Biochemist: The target is UPF0145 protein FA014_13225: MIVVTSNEIPGYRIQAVLGEVMGLTVRSTNIGANFTAGFRSIGGGEIPEYTKIMYESRHEVMRRMTEEAAQRGANAIVAMRFDTDSIGQFSEVCAYGTAVIAEPIPGGEPGATGQSAQIAAQQPGR

The starting nanobody, numbered sequentially along its chain, is: DVQLQESGGGLVQAGGSLRLSCAASGSVSRFNSMGWWRQAPGKEREFVARITRRGTTYLADSVKGRFTISIDSAENTLALQMNRLKPEDTAVYYCFAVRSLVYWGQGTQVTVSS

A model of the two together, with the target as the first chain:
């Protein structure tokens, strides 16, 4: 699954727009009984336990979003964004974007890249 | 290496029916979607129909109510049932499948005589 933050994919043509897709998770901000105590002893630096939760949450919402795109029949997602929010003592993490069907532009056509031309040349039935 | 092979094309009178089939080299369940495009002489390729892994179908407005797309899991084939055919349906019909790339078949000719 190609996932990009741009509205287009250099070297690719969008054949179909399949609509928005998202992955969302909500987690407790309570990472243990001693979180506040550990945070108090740190002079404003990184909190590794919280960083790990945020990475895991972002990975999971990406997985959910890409599975939704695949179930719609997409091979790519454009304009992908993350969003985060707080709901009381909970954290929400969301990934969203536009699911599309994209094909590599063949060499010699406007917008082709070296990579897209090579990929297009390898496709059967072209 | 994905291979798609269409069959079931031919000559039919207006108002008649045809059933196209597309065989894939491997399980059809591995694709995100499969479908059909068509190309009439001197025209650009036109979308006809698409079916997803969950069985959701999408049809072009020009064929809605006349064409039905389905997957036969036992035969490992994609099918297009075409009813009430019109001369403007005359084209080469291409099977396609979507995974990491878009894969195309060689095409099958459908000719509808008036």
């Amino acid at each position: 699954m190609i996932v990009v933050t741009s509205n287009e994919i250099p070297g690719y043509r969008i054949q179909a727009v399949l609509g928005e897709v998202m992955g969302l998770t909500v987690r407790s901000t309570n990472i243990g009984a001693n979180f506040t105590a550990g945070f108090r002893s740190i002079g404003g630096g990184e909190i590794p336990e919280y960083t790990k939760i945020m990475y895991e949450s972002r990975h999971e919402v990406m997985r959910r979003m890409t599975e939704e795109a695949a179930q719609r029949g997409a091979n790519a997602i454009v304009a992908m964004r993350f969003d985060t929010d707080s709901i009381g003592q909970f954290s929400e993490v969301c990934a969203y974007g536009t699911a599309v069907i994209a094909e590599p532009i063949p060499g010699g056509e406007p917008g082709a890249t070296g990579q897209s031309a090579q990929i297009a040349a390898q496709q059967p039935g072209r | 290496d994905v291979q798609l092979q269409e069959s079931g094309g031919g000559l039919v009178q207006a108002g008649g029916s045809l059933r196209l089939s597309c065989a894939a080299s491997g399980s059809v369940s591995r694709f995100n979607s499969m479908g059909w495009w068509r190309q009439a002489p001197g025209k650009e390729r036109e979308f006809v129909a698409r079916i997803t892994r969950r069985g959701t179908t999408y049809l072009a407005d020009s064929v809605k109510g006349r064409f039905t797309i389905s997957i036969d899991s036992a035969e490992n084939t994609l099918a297009l049932q075409m009813n009430r055919l019109k001369p403007e349906d005359t084209a080469v019909y291409y099977c396609f499948a979507v995974r990491s790339l878009v894969y195309w078949g060689q095409g099958t000719q459908v000719t509808v005589s008036s």

Structural biologist: All structures and outcomes here are computed rather than measured, and real binding may differ.

Biochemist: The first round makes N32Q and S100Q in the binder. N32, in CDR1, rests against target A70 and G73 and hydrogen-bonds to A74's backbone. In CDR3, S100's backbone bonds to target N75. Is the variant better, worse or the same?

Structural biologist: Worse, by prediction, so the start remains the parent sequence. No reliable binding arrangement emerges. Glutamine may be too long to reproduce N32's bond, but either edit could be responsible.

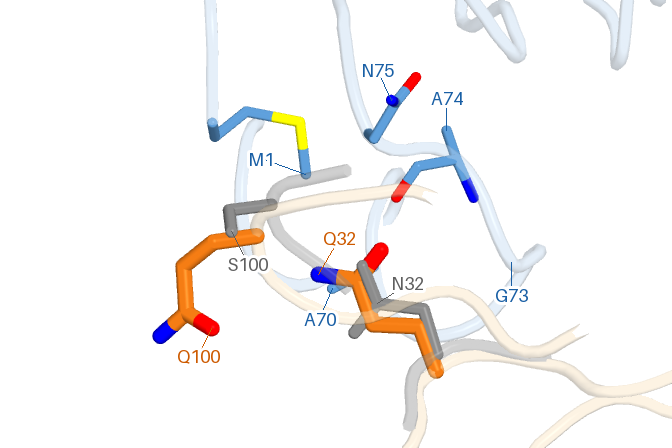
N32Q and S100Q are overlaid on the parent's pose near target A70, G73, A74 and N75, with old side chains gray, new ones orange and target residues blue. Dashes in these pictures mark polar contacts in a single prediction; only those that persist from model to model count as bonds in the text.

Biochemist: Next come R54K and Y103N. R54, in CDR2, touches and hydrogen-bonds to Q71 on a target helix, while Y103, in CDR3, has no consistent contact. How would you summarise the consequence?

Structural biologist: Reduced binding is predicted, with the nanobody's placement uncertain. Lysine keeps the charge but changes the bonding geometry, and the tyrosine might support its own loop.

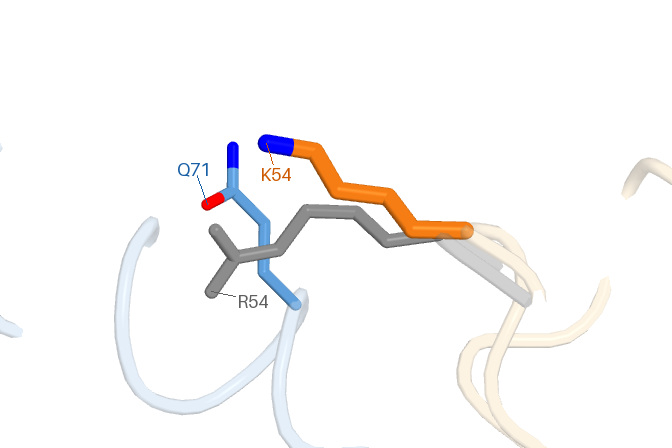
R54K is shown beside target Q71.

Biochemist: Take R53Y with Y103S. R53, in CDR2, only grazes target A70 and Q71, and Y103 has no steady partner. Is weaker binding predicted?

Structural biologist: Yes, weaker binding is predicted, without a dependable pose. Both variants replacing Y103 lose ground, hinting at a structural role, though neither isolates it.

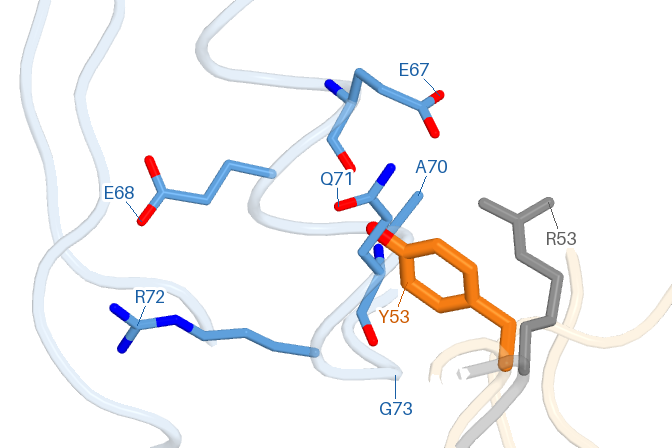
R53Y is overlaid on the parent's pose near target A70, Q71 and R72.

Biochemist: T52, also in CDR2, lies against target R72, while R53 brushes the same helix. Tighter or looser predicted binding after T52A and R53K?

Structural biologist: Tighter, as modelled, and both edits enter the parent sequence. A52 still meets target R72, and K53 settles against Q71. Binder R50 loses its contact with target L18 and its bond to R72's backbone. A smaller residue at 52 may seat the loop better, though the lysine could also contribute.

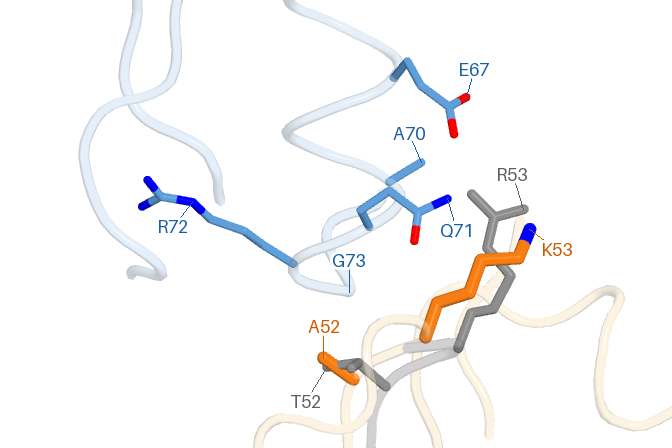
T52A and R53K are shown with target A70, Q71 and R72.

Biochemist: S33, in CDR1, touches target G73 and bonds to its backbone, and K53 leans on target Q71. Do S33Q and K53I hurt or help?

Structural biologist: They hurt predicted binding badly, leaving no trustworthy pose. Glutamine may crowd the target's loop at G73, while branched, nonpolar isoleucine may suit Q71 poorly.

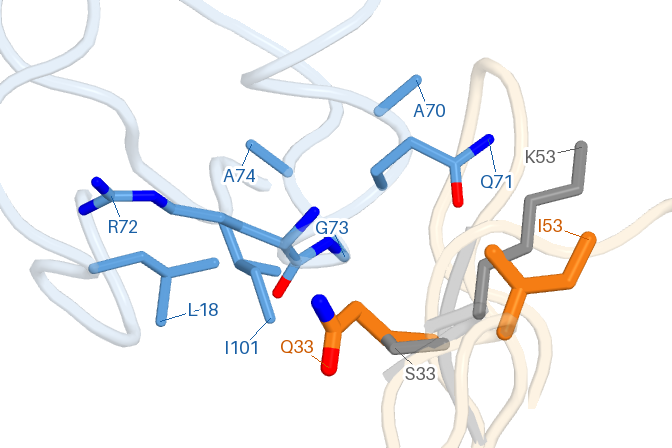
S33Q and K53I are overlaid on the parent's pose near target Q71 and G73.

Biochemist: I need something at least as good as the parent sequence. A52 contacts target R72; V102, in CDR3, touches target E103 and bonds through its backbone to Q123. Does A52V with V102D clear that bar?

Structural biologist: No, it is predicted to fall far short, and its contacts are unresolved. Aspartate would put negative charge beside target E103, and valine may be too bulky at 52.

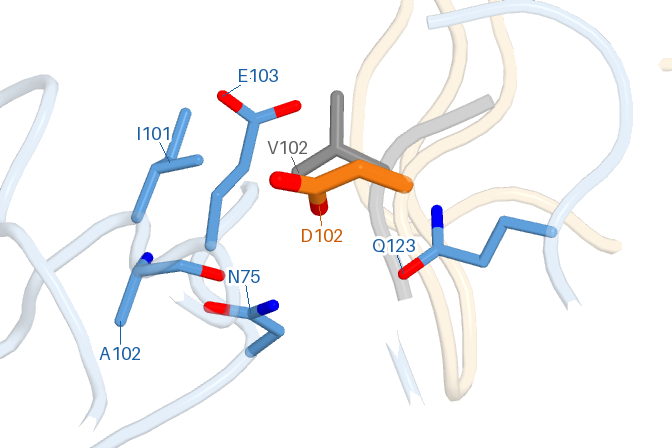
V102D is overlaid on the parent's pose near target E103 and Q123.

Biochemist: Now K53R and V102L, where lysine meets target Q71 and valine meets target E103 and Q123. Better, worse or the same?

Structural biologist: Worse, in the prediction. R53 still touches target Q71, and L102 spreads across target Q15, I101 and E103. However, its backbone bond to Q123 disappears, as does binder S100's to target N75. Leucine may displace CDR3, gaining contact at the cost of hydrogen bonds.

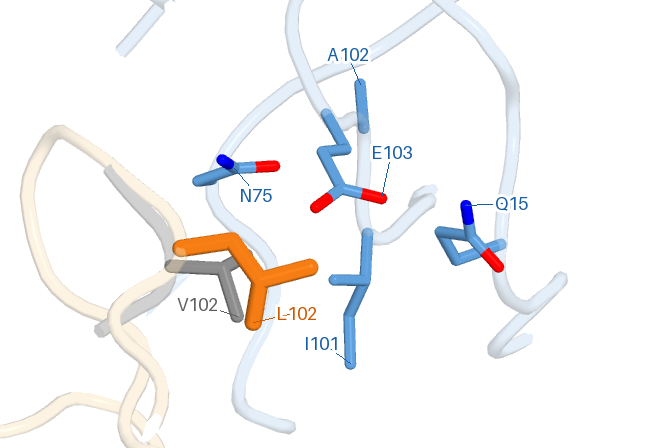
V102L is shown with target Q15, I101 and E103.

Biochemist: This round pairs R54E with V102L. R54 lies against target Q71, now bonded backbone to backbone, and V102 sits by target E103 and Q123. What is the consequence?

Structural biologist: Greatly reduced binding is expected, with no convincing placement. This fares worse than the previous leucine variant, suggesting that negative charge at 54 is unwelcome.

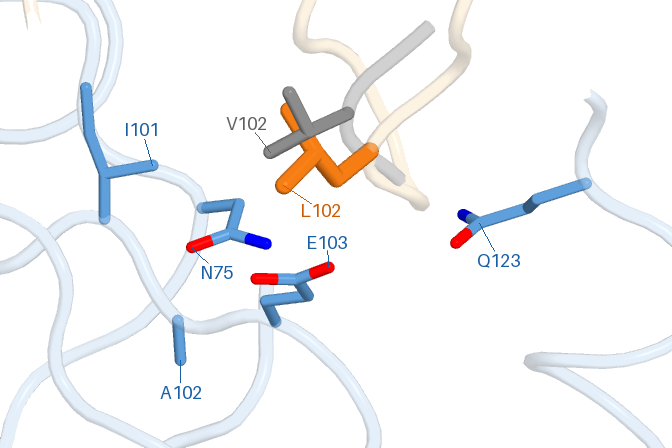
V102L is shown with target I101, E103 and Q123.

Biochemist: R50, in CDR2, currently rests on I101 in a target strand, near V102's partner E103. Is weaker binding expected from R50V and V102S?

Structural biologist: Yes, much weaker binding is expected, and the pose is uncertain. Both edits shrink side chains, plausibly removing packing against that strand.

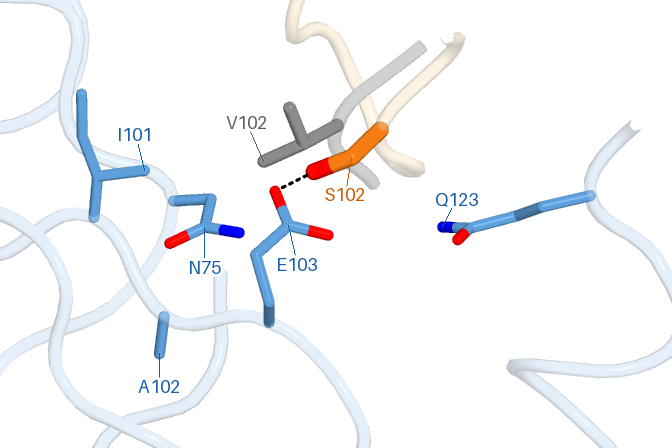
V102S is shown with target I101, E103 and Q123.

Biochemist: A52 and K53 contact target R72 and Q71, respectively. Tighter or looser modelled binding after A52L and K53N?

Structural biologist: Far looser, by prediction, with no reliable contacts to inspect. Like valine, leucine may overfill the space at 52, although asparagine's shorter reach could matter too.

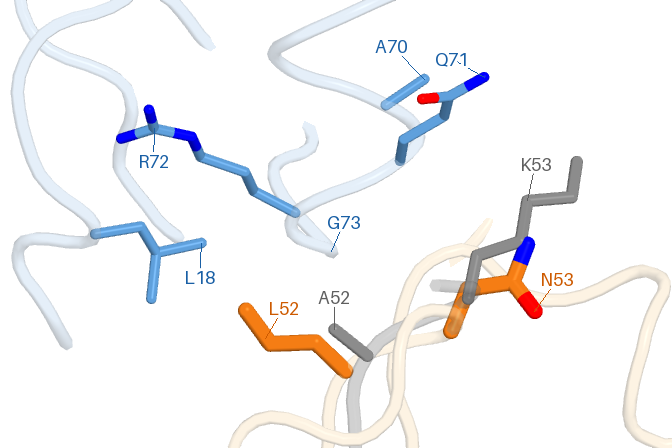
A52L and K53N are shown with target L18, Q71 and R72.

Biochemist: K53 touches target Q71, and S100's backbone bonds to target N75. Do K53L and S100T hurt or help?

Structural biologist: They hurt modelled binding. L53 and T100 preserve those same interactions, so the contacts don't explain the loss.

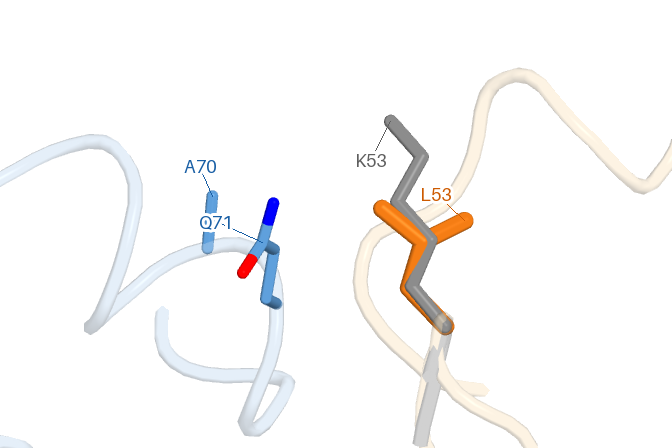
K53L is shown beside target A70 and Q71.

Biochemist: Consider N32Q with R99N. N32 nestles against target A70 and G73 and bonds to A74's backbone; R99, in CDR3, skims target N75. Does this at least match the parent sequence?

Structural biologist: No, it falls far short in the prediction and cannot be placed confidently. Both variants carrying N32Q suffer, suggesting that asparagine's length matters, though that edit never appears alone.

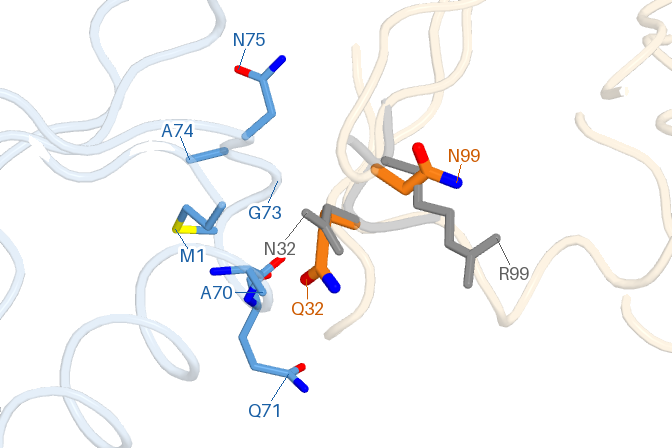
N32Q and R99N are overlaid on the parent's pose near target A70, G73, A74 and N75.

Biochemist: Next are R54S and S100R. R54 touches target Q71 and shares a backbone bond with it, while S100's backbone bonds to target N75. Better, worse or the same?

Structural biologist: Better, as computed, and both join the parent sequence. S54 keeps those interactions and adds a hydrogen bond to target Q71's backbone, and R100 retains the N75 bond. Binder R50 regains target L18 and R72, although framework R45 comes near the like-charged target R126. Serine's short hydroxyl side chain may suit the helix end, but the credit cannot be divided between the edits.

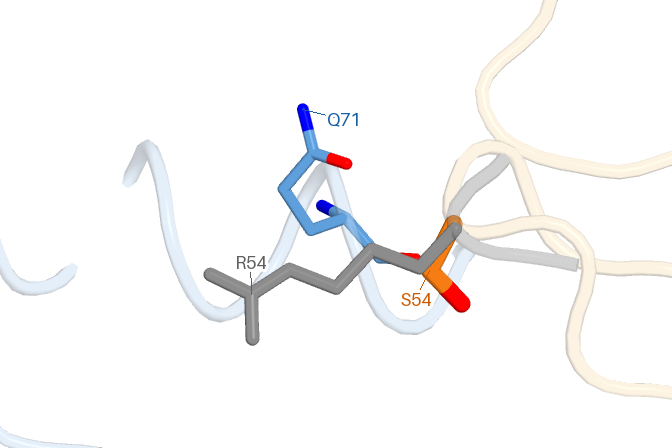
R54S is shown beside target Q71.

Biochemist: A52T alone restores threonine where alanine meets target R72. How would you summarise the effect?

Structural biologist: Sharply reduced predicted binding, with no dependable pose, so alanine stays. This isolates position 52 and, alongside the valine and leucine variants, suggests limited room. The starting design did accommodate threonine, so the penalty probably depends on neighbouring residues.

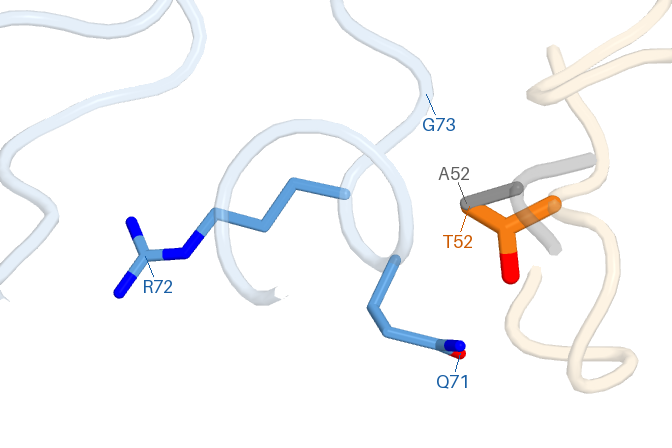
A52T is shown with target Q71, R72 and G73.

Biochemist: S33 touches target G73 and hydrogen-bonds to its backbone. Is weaker binding expected from S33A?

Structural biologist: No, better binding is predicted, and the edit is carried forward. A33 stays against G73 without the bond, and binder R50 again loses its target L18 contact and R72 bond. Perhaps the serine's bond does not repay the cost of stripping water from its hydroxyl. A snug site would also fit the earlier glutamine result.

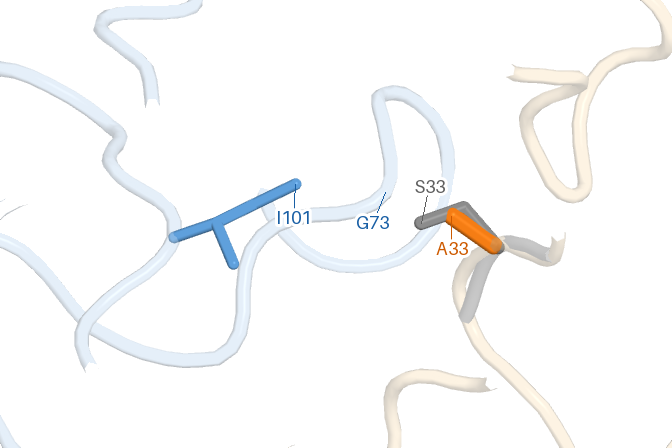
S33A is shown with target G73 and I101.

Biochemist: R50 rests on target I101, and L101, in CDR3, lies against target I119 and Q123. Tighter or looser predicted binding after R50M and L101T?

Structural biologist: Much looser, as modelled, so neither is kept. M50 still meets target I101, but T101 only brushes target N75, P104, I119 and Q123, and framework W37 loses target Q15. Losing leucine's hydrophobic reach is a plausible cause, though removing R50's charge may contribute.

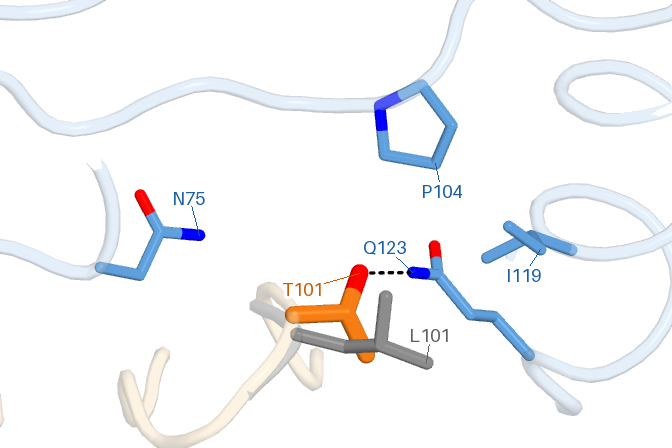
L101T is shown with target N75, P104, I119 and Q123.

Biochemist: Which design comes out best overall?

Structural biologist: The one carrying S33A, T52A, R53K, R54S and S100R. It is predicted to bind far better than the start, with moderate confidence in its interface: DVQLQESGGGLVQAGGSLRLSCAASGSVSRFNAMGWWRQAPGKEREFVARIAKSGTTYLADSVKGRFTISIDSAENTLALQMNRLKPEDTAVYYCFAVRRLVYWGQGTQVTVSS

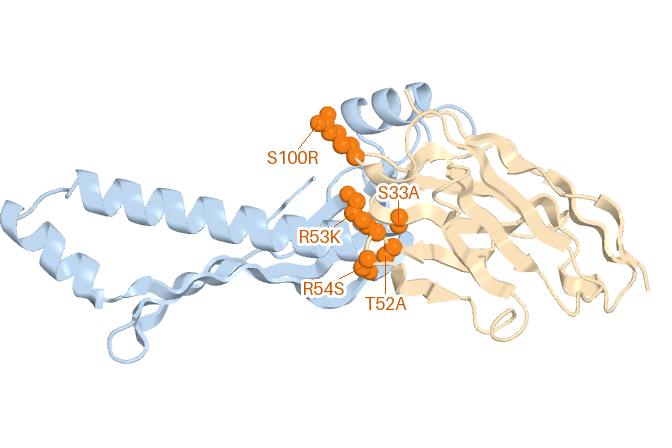
The whole final complex shows the target pale blue, the binder pale orange and side chains that differ from the start as orange spheres.

Biochemist: What does this target want from a binder?

Structural biologist: The predictions favor compact residues against the target's helix end and loop, from A70 to A74. Alanine at binder positions 33 and 52 has the clearest support. Paired edits suggest keeping N32 and S54 for hydrogen bonds to the target backbone, and K53 against target Q71.

In CDR3, the predictions favor hydrophobic V98, L101 and V102 against target I101, I119 and E103, respectively, with backbone bonds from binder 100 and 102 to target N75 and Q123. Binder R50 also covers target I101. The framework contributes W37 against target Q15, W104 against target E103 and R126, and a salt bridge from R45 to target E103.

The predictions disfavor extra bulk at binder position 52 and, less certainly because those edits come paired, longer side chains at 32 or 33, acidic residues at 54 or 102, and replacing L101, V102 or Y103.